The target is a DUF4625 domain-containing protein from Flavobacteriaceae.

Target sequence: MSMKCEEDAPREGEDADNAGPVITINTPSANAVFYTDGGVDSPDYIVITADATDDSKIDMGSVTVYNDSGMQVEYYEETSSTQNGISIIDIYTSFRTIQPGNYTLEFKFEDILGNSSTVTRNVTCEYSEPSGGTDG

Starting sequence of the 63-residue minibinder: QSEKEVRKRNIREEMEFIMKKMAELMRRARGADEDDRERIRRLMRRLRRLLEMLMEEMARILQ

Folding the sequences together gives this model.
């Protein structure tokens, strides 16, 4: 048995990603900063929008929001209930939080063949003093 | 920059994207079959609601 041939297996970490949808995150911008005052006034809305393209029909898209402890604090999903007619599933939602910290948005899209892609985007929510203190 | 300027910039960027997407969806609706047109109508309602929320937020910042 000749197991000494170090067969040049294709250098791979790339191939799985090429099989799935191409995701575009439109908002929020990378490393955008939003504000909260701990719940006295309404926190900033973080509008979350993304879309994807694929050679095959996309039938699922989702975003999961994690806090800096890695805990899921929000989830949003769009799915197609038909196998016809819808070629792109888009994400349009919003998130806001009273907890300052770093948040990770994890986007996933899946096509009807079961291929999927995942991308992430980070944002920061900073504490802001309630506006009442400004007028004093 | 200042917190207020950052917040206004975030809202402006979000609103600009939403308006751009709404225009794109209107163009796609002209060539879409009925199933896609129904999906586009639902997306348009959602985008309109997000835009309204952002306009309200901007109004509060400008007070």
């Amino acid at each position: 048995m000749s197991m000494k041939c170090e067969e040049d297996a294709p250098r791979e970490g790339e191939d799985a990603d090429n099989a799935g949808p191409v995701i575009t995150i439109n908002t929020p911008s990378a490393n955008a900063v939003f504000y909260t005052d701990g719940g006295v006034d309404s926190p900033d809305y973080i509008v979350i929008t993304a879309d994807a393209t694929d050679d095959s029909k996309i039938d699922m898209g989702s975003v999961t929001v994690y806090n800096d402890s890695g805990m899921q604090v929000e989830y949003y999903e769009e799915t197609s209930s038909t196998q016809n007619g819808i070629s792109i599933i888009d994400i349009y939602t919003s998130f806001r939080t009273i907890q300052p910290g770093n948040y990770t948005l994890e986007f996933k899209f899946e096509d009807i063949l079961g291929n999927s892609s995942t991308v992430t985007r980070n944002v920061t929510c900073e504490y802001s003093e309630p506006s009442g203190g400004t007028d004093g | 920059q200042s917190e207020k300027e950052v917040r206004k910039r975030n809202i402006r960027e979000e609103m600009e994207f939403i308006m751009k997407k709404m225009a794109e969806l209107m163009r796609r609706a002209r060539g879409a079959d009925e199933d896609d047109r129904e999906r586009i109508r639902r997306l348009m309602r959602r985008l309109r609601r997000l835009l309204e929320m952002l306009m309200e937020e901007m109004a509060r910042i400008l007070q």

The site on the target consists mainly of strands, which present F34, Y35, V47 and Y92 among polar side chains and the acidic D51, E78 and D90. Adjoining loops contribute D44, Y45 and I86. The binder lays two helices against this surface.

All structures and outcomes here reflect a computational view of the interface rather than laboratory measurement. Each variant is compared with the parent sequence, meaning the best design up to that point.

## Variant 1

The predicted outcome of N10V/E14W/R39K for engagement of the target is a large loss. In helix 1, N10 and E14 hydrogen-bond to the backbone of target V33 and V47, respectively, and neither replacement does. In helix 2, K39 lacks the arginine's salt bridge to target E78. The binder shifts, plausibly because these polar anchors hold it in register.

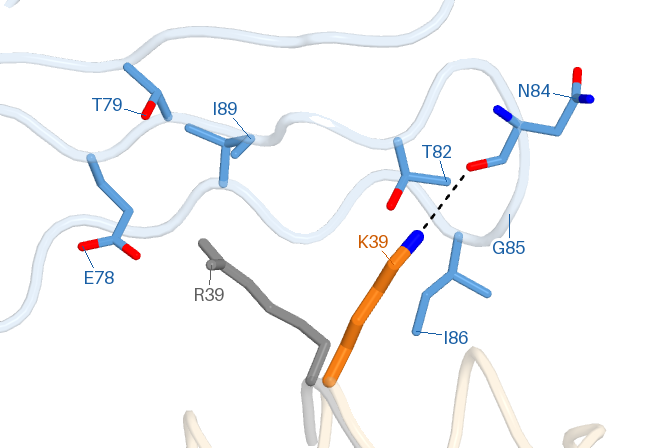
R39K near target E78 and I86, with the old side chain gray, the new one orange and target residues blue. The close-ups each come from a single predicted structure, whose polar contacts are dashed; the text goes by what most predictions agree on, which may be fewer bonds.

## Variant 2

For E14W/R39A/L50Q, the computed consequence for complex formation is a large loss. W14 touches target V47 without bonding to its backbone, A39 cannot pair with target E78, and Q50 in helix 2 gives up the leucine's packing against target Y92 and T93. The binder moves, and new salt bridges elsewhere apparently fail to compensate.

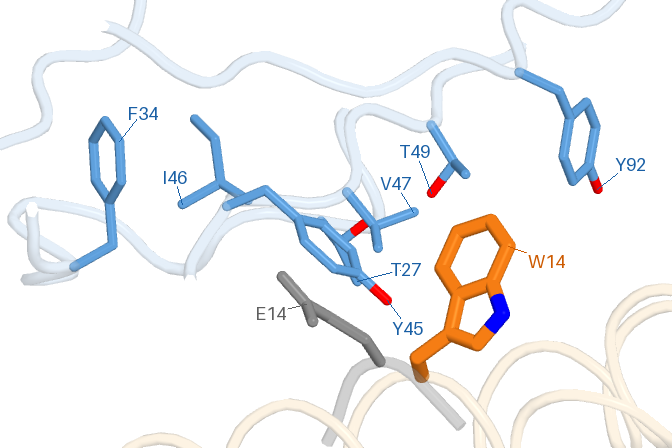
E14W with target T27, F34 and V47.

## Variant 3

In silico, E14Q/R46I should raise affinity for the target. Q14 keeps the backbone hydrogen bond to target V47 and adds contact with target T27. In helix 2, I46 rests against target Y92 but loses the arginine's links to target Y76 and E78. Uncharged side chains may be easier to bury here, although the effects of the two changes cannot be separated. This variant becomes the parent sequence.

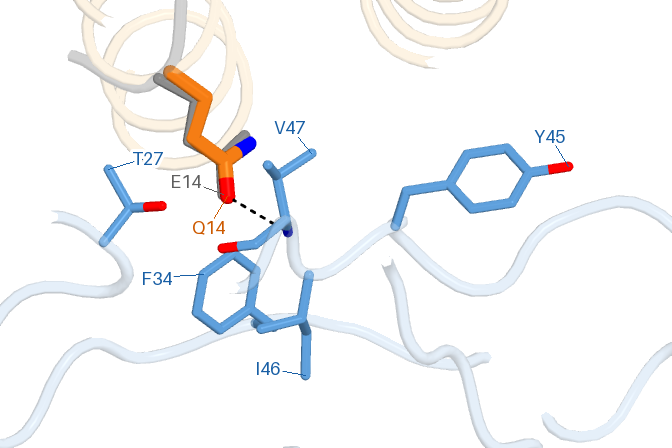
E14Q beside target T27, I46 and V47.

## Variant 4

The modelled result of R42D/L50Y is much poorer engagement of the target. In helix 2, D42 loses the arginine's salt bridge to target E78. Y50 contacts target T93 and S94 instead of Y92 and T93, suggesting that the larger ring does not fit where leucine sits.

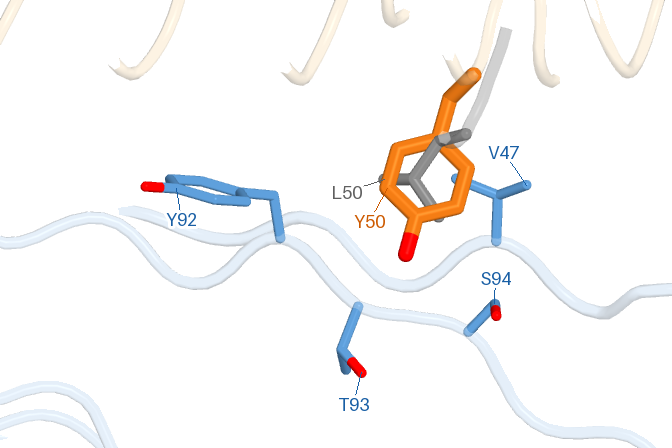
L50Y with target Y92, T93 and S94.

## Variant 5

N10Q/I40L/L43Y brings a large predicted loss in complex formation. Q10 still bonds to the backbone of target V33 but leaves target F34. In helix 2, L40 loses contact with target I88, while Y43 trades that same neighbor for target E78 and D90, staying against Y92. Side-chain shape may therefore matter even where the chemistry is conserved.

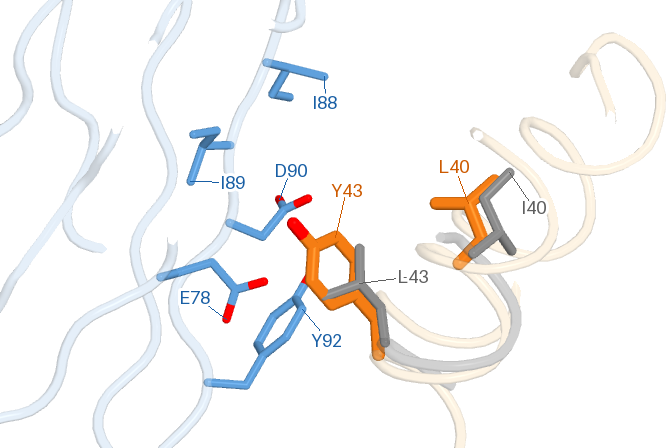
L43Y and I40L among target E78, I88, D90 and Y92.

## Variant 6

By computation, E3D/N10D/L25A should sharply lower affinity. No reliable binding arrangement emerges for these helix 1 changes. In the parent sequence, E3 meets target Y35 and S128, N10 engages target V33 and F34, and L25 only grazes the site. Aspartate lacks asparagine's hydrogen-bond donor, which could cost the bond to the target backbone.

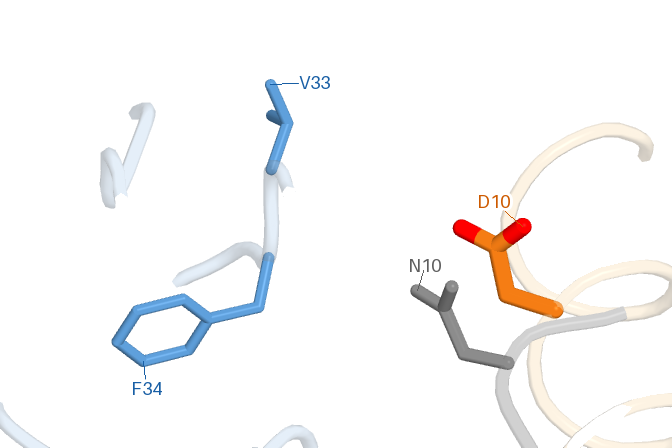
N10D beside target V33 and F34.

## Variant 7

The expected effect of F17S/L54F/E57F on target engagement is a large loss. S17 in helix 1 retains little of the phenylalanine's contact with target N26, T27 and T49. In helix 2, F54 reaches target Y45 as well as V47, and F57 spreads along the target loop from S42 to Y45. The added packing may not repay the loss of E57's hydrogen bond to the backbone of target Y45.

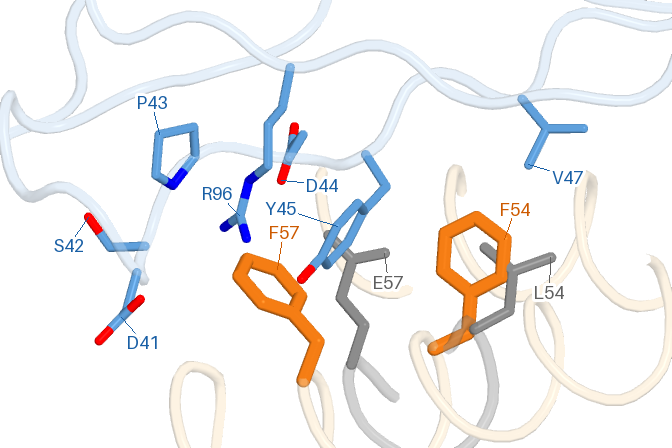
E57F and L54F with target P43, D44, Y45 and V47.

## Variant 8

For D36V/L50Y/E57A, the predicted consequence for complex formation is a loss. V36 in helix 2 touches target I86, as the aspartate does. Y50 again exchanges target Y92 for S94, and A57 is too short to retain the glutamate's contacts with target D44 and Y45. Either disruption could contribute.

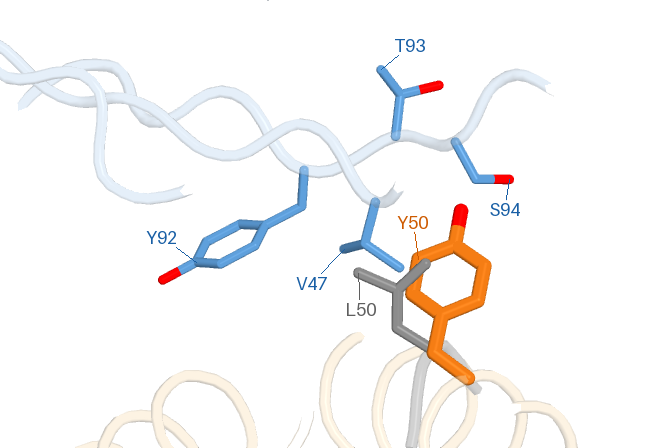
L50Y near target V47, Y92, T93 and S94.

## Variant 9

In silico, K21P/R39S/E57M should greatly weaken binding. The binder cannot be placed with confidence, so its new contacts are unknown. Proline probably distorts helix 1 where K21 lies against target Y92. The other changes remove the groups behind R39's salt bridge to target E78 and E57's hydrogen bond to target Y45.

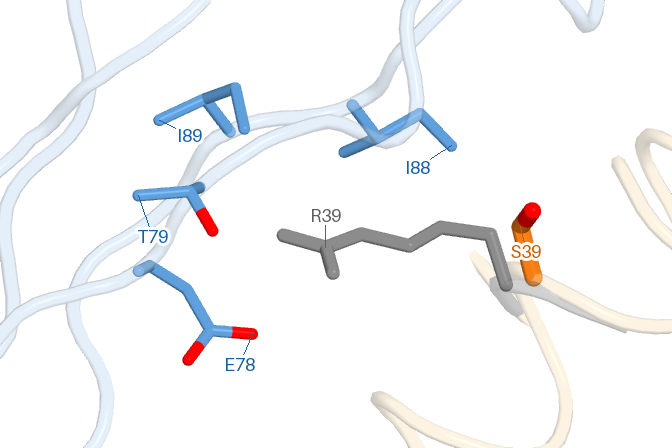
R39S laid onto the pose of the parent sequence, near target E78, T79 and I88.

## Variant 10

The predicted outcome of R27E/E56R/I61V for target engagement is an improvement. Position 27 in helix 1 and positions 56 and 61 in helix 2 make no persistent target contact before or after. Elsewhere, binder K21 and R28 gain salt bridges to target D51 and D90, respectively, while some packing is lost, including that of F17 against target T49. Direct contacts at the changed positions do not explain the gain. All three changes are carried forward.

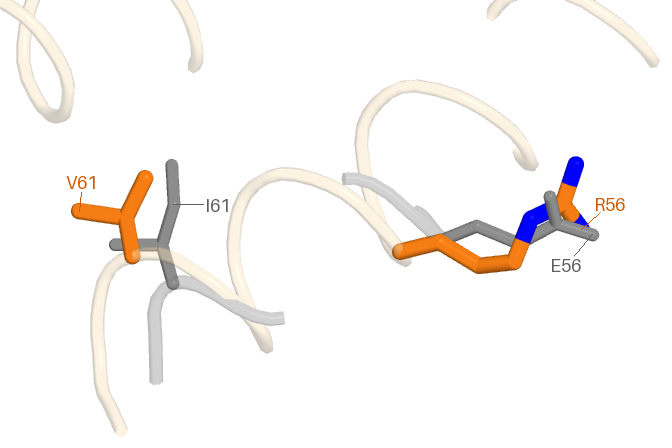
I61V and E56R, with no target residue close enough to draw.

## Variant 11

E3V/F17T/D36E yields a computed gain in complex formation. V3 stays against target Y35 but drops the hydrogen bond to target S128. T17 keeps target T27 and loses N26, while position 36 has no lasting contact in either form. Binder Q14 also leaves target T27, so the contacts offer no clear reason for the improvement. This variant becomes the parent sequence.

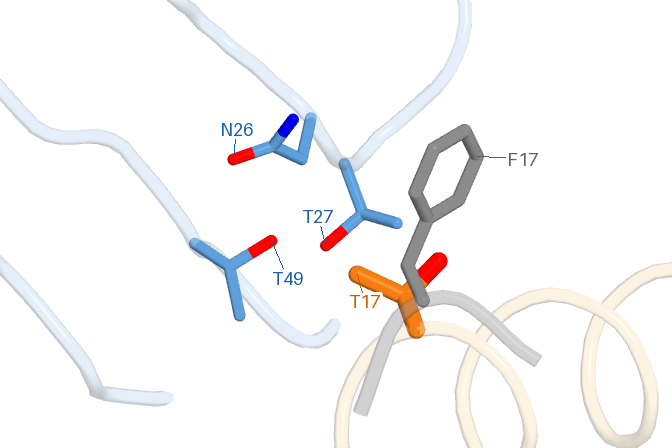
F17T with target N26, T27 and T49.

## Variant 12

As modelled, Q14R/L25H/M53D should lower affinity substantially. No dependable pose is found. Arginine may be too long to reproduce Q14's bond to the backbone of target V47, and D53 puts a charge where methionine in helix 2 covers target Y45. The part played by H25, at the margin of the interface, is unclear.

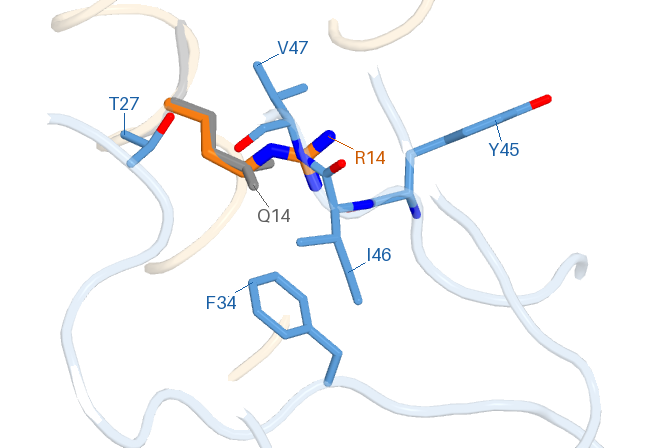
Q14R laid onto the pose of the parent sequence, near target T27, Y45 and V47.

## Variant 13

The expected result of L43N/L50M is essentially unaltered engagement of the target. N43 keeps contact with target Y92 but not D90. M50 preserves the leucine's contacts with target Y92 and T93 and also reaches V47, suggesting that a flexible nonpolar chain is acceptable here. The parent sequence is retained.

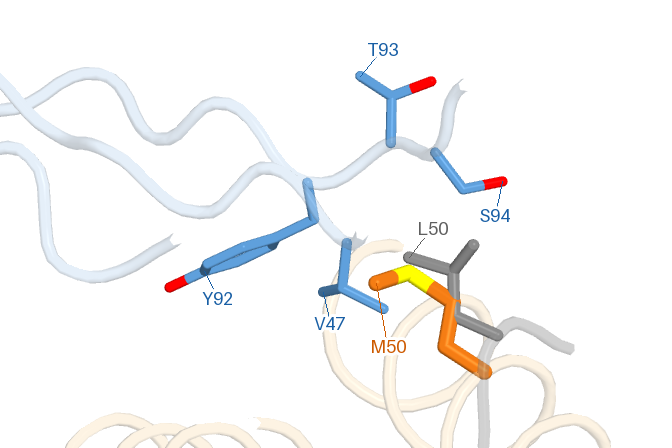
L50M among target V47, Y92 and T93.

## Variant 14

For V3M/T17Y/E57I, the modelled consequence for complex formation is a large loss. M3 adds contact with target S128, and Y17 with target N26. I57 still touches target Y45 but loses the bond to its backbone and the contact with target D44. This fits a role for the glutamate's hydrogen bond, although the bulkier residues at 3 and 17 could also matter.

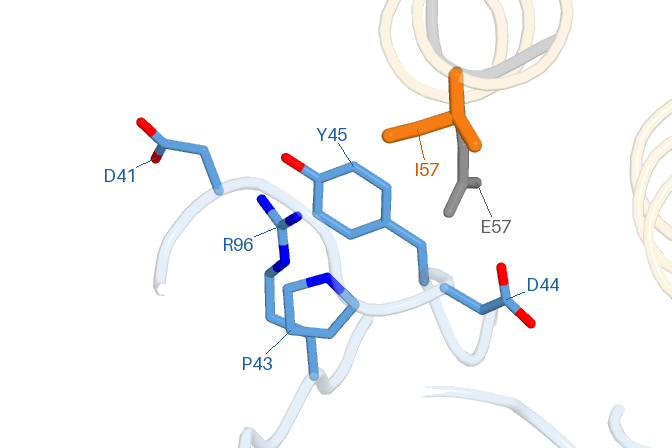
E57I beside target P43, D44 and Y45.

## Variant 15

In silico, R39V/L50N should markedly reduce affinity. V39 maintains the arginine's contact with target I86, whereas N50 withdraws from target Y92 and T93 and only brushes S94. Binder R28 also loses its salt bridge to target D90. As with glutamine at position 50, lost nonpolar packing is a likely contributor.

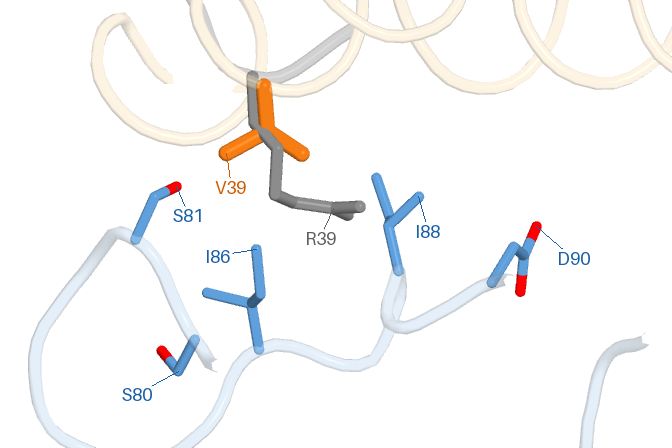
R39V near target S80, I86 and I88.

## Variant 16

The computed outcome of R7K/L25A/L47N for target engagement is a loss. K7 in helix 1 preserves the contact with target Y35 and the salt bridge to target D44, and A25 gives up only marginal contacts. N47 in helix 2 still meets target Y92, but a polar amide may cover that ring less well than leucine. Nearby, binder L50 loses target T93.

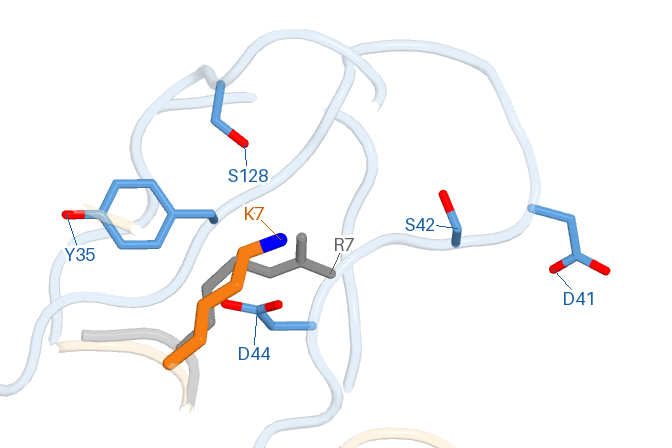
R7K with target Y35 and D44.

## Variant 17

R7E/E13R makes little predicted difference to complex formation. E7 stays against target Y35 and D44, although a like-charge approach replaces the salt bridge. Also in helix 1, R13 turns a glancing contact with target S29 into a hydrogen bond. The effects may offset each other, or both may be small. Neither change is kept.

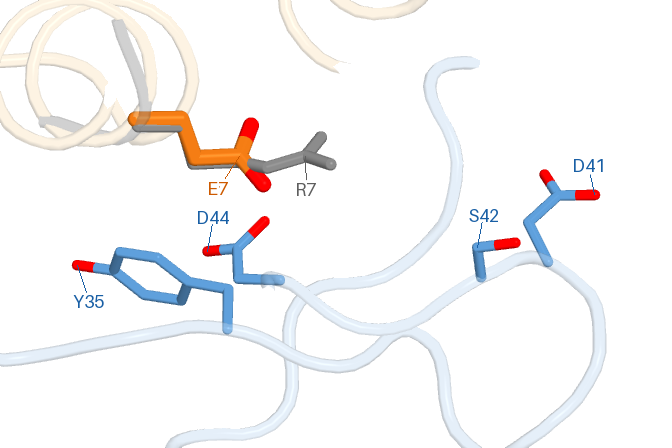
R7E beside target Y35, S42 and D44.

## The resulting design

The best design overall is variant 11, which combines E14Q/R46I, R27E/E56R/I61V and E3V/F17T/D36E. It is predicted to engage the target far better than the starting design, and its interface is modelled with confidence.

Final sequence: QSVKEVRKRNIREQMETIMKKMAELMERARGADEDERERIRRLMRILRRLLEMLMREMARVLQ

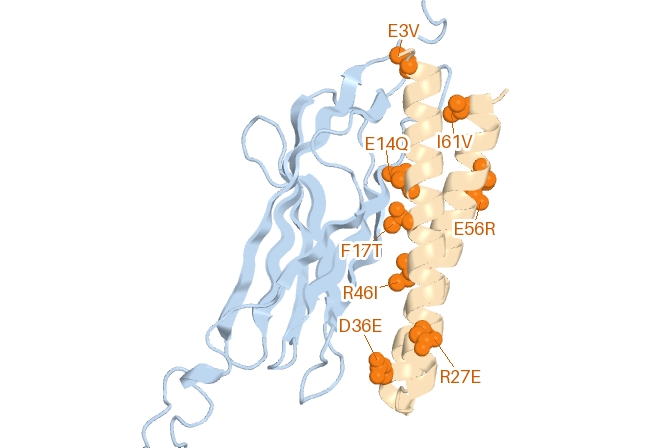
The whole final complex, with the target pale blue, the binder pale orange and side chains that differ from the start as orange spheres.

Because every variant combines changes, preferences at single positions remain inferences. The predictions favor a nonpolar face on helix 2, with binder L43, I46, L47 and L50 around target Y92, M53 on target Y45 and L54 on target V47. Position 50 appears to suit leucine or methionine, while position 43 tolerates asparagine, at least alongside M50.

They also favor polar side chains that reach the target's backbone: binder N10 to V33, Q14 to V47 and E57 to Y45, the last despite the neighboring negative charge of target D44. Basic binder residues K21, R28 and R42 complement target D51, D90 and E78, whereas the charge at position 7 seems less critical. Compact valine and threonine suffice at positions 3 and 17, and extra contact alone is a poor guide to improvement.

The predictions disfavor designs that replace binder N10 or E57, put tryptophan or arginine at 14, place tyrosine or a polar amide at 50, introduce aspartate at 42 or 53, or set a proline within helix 1.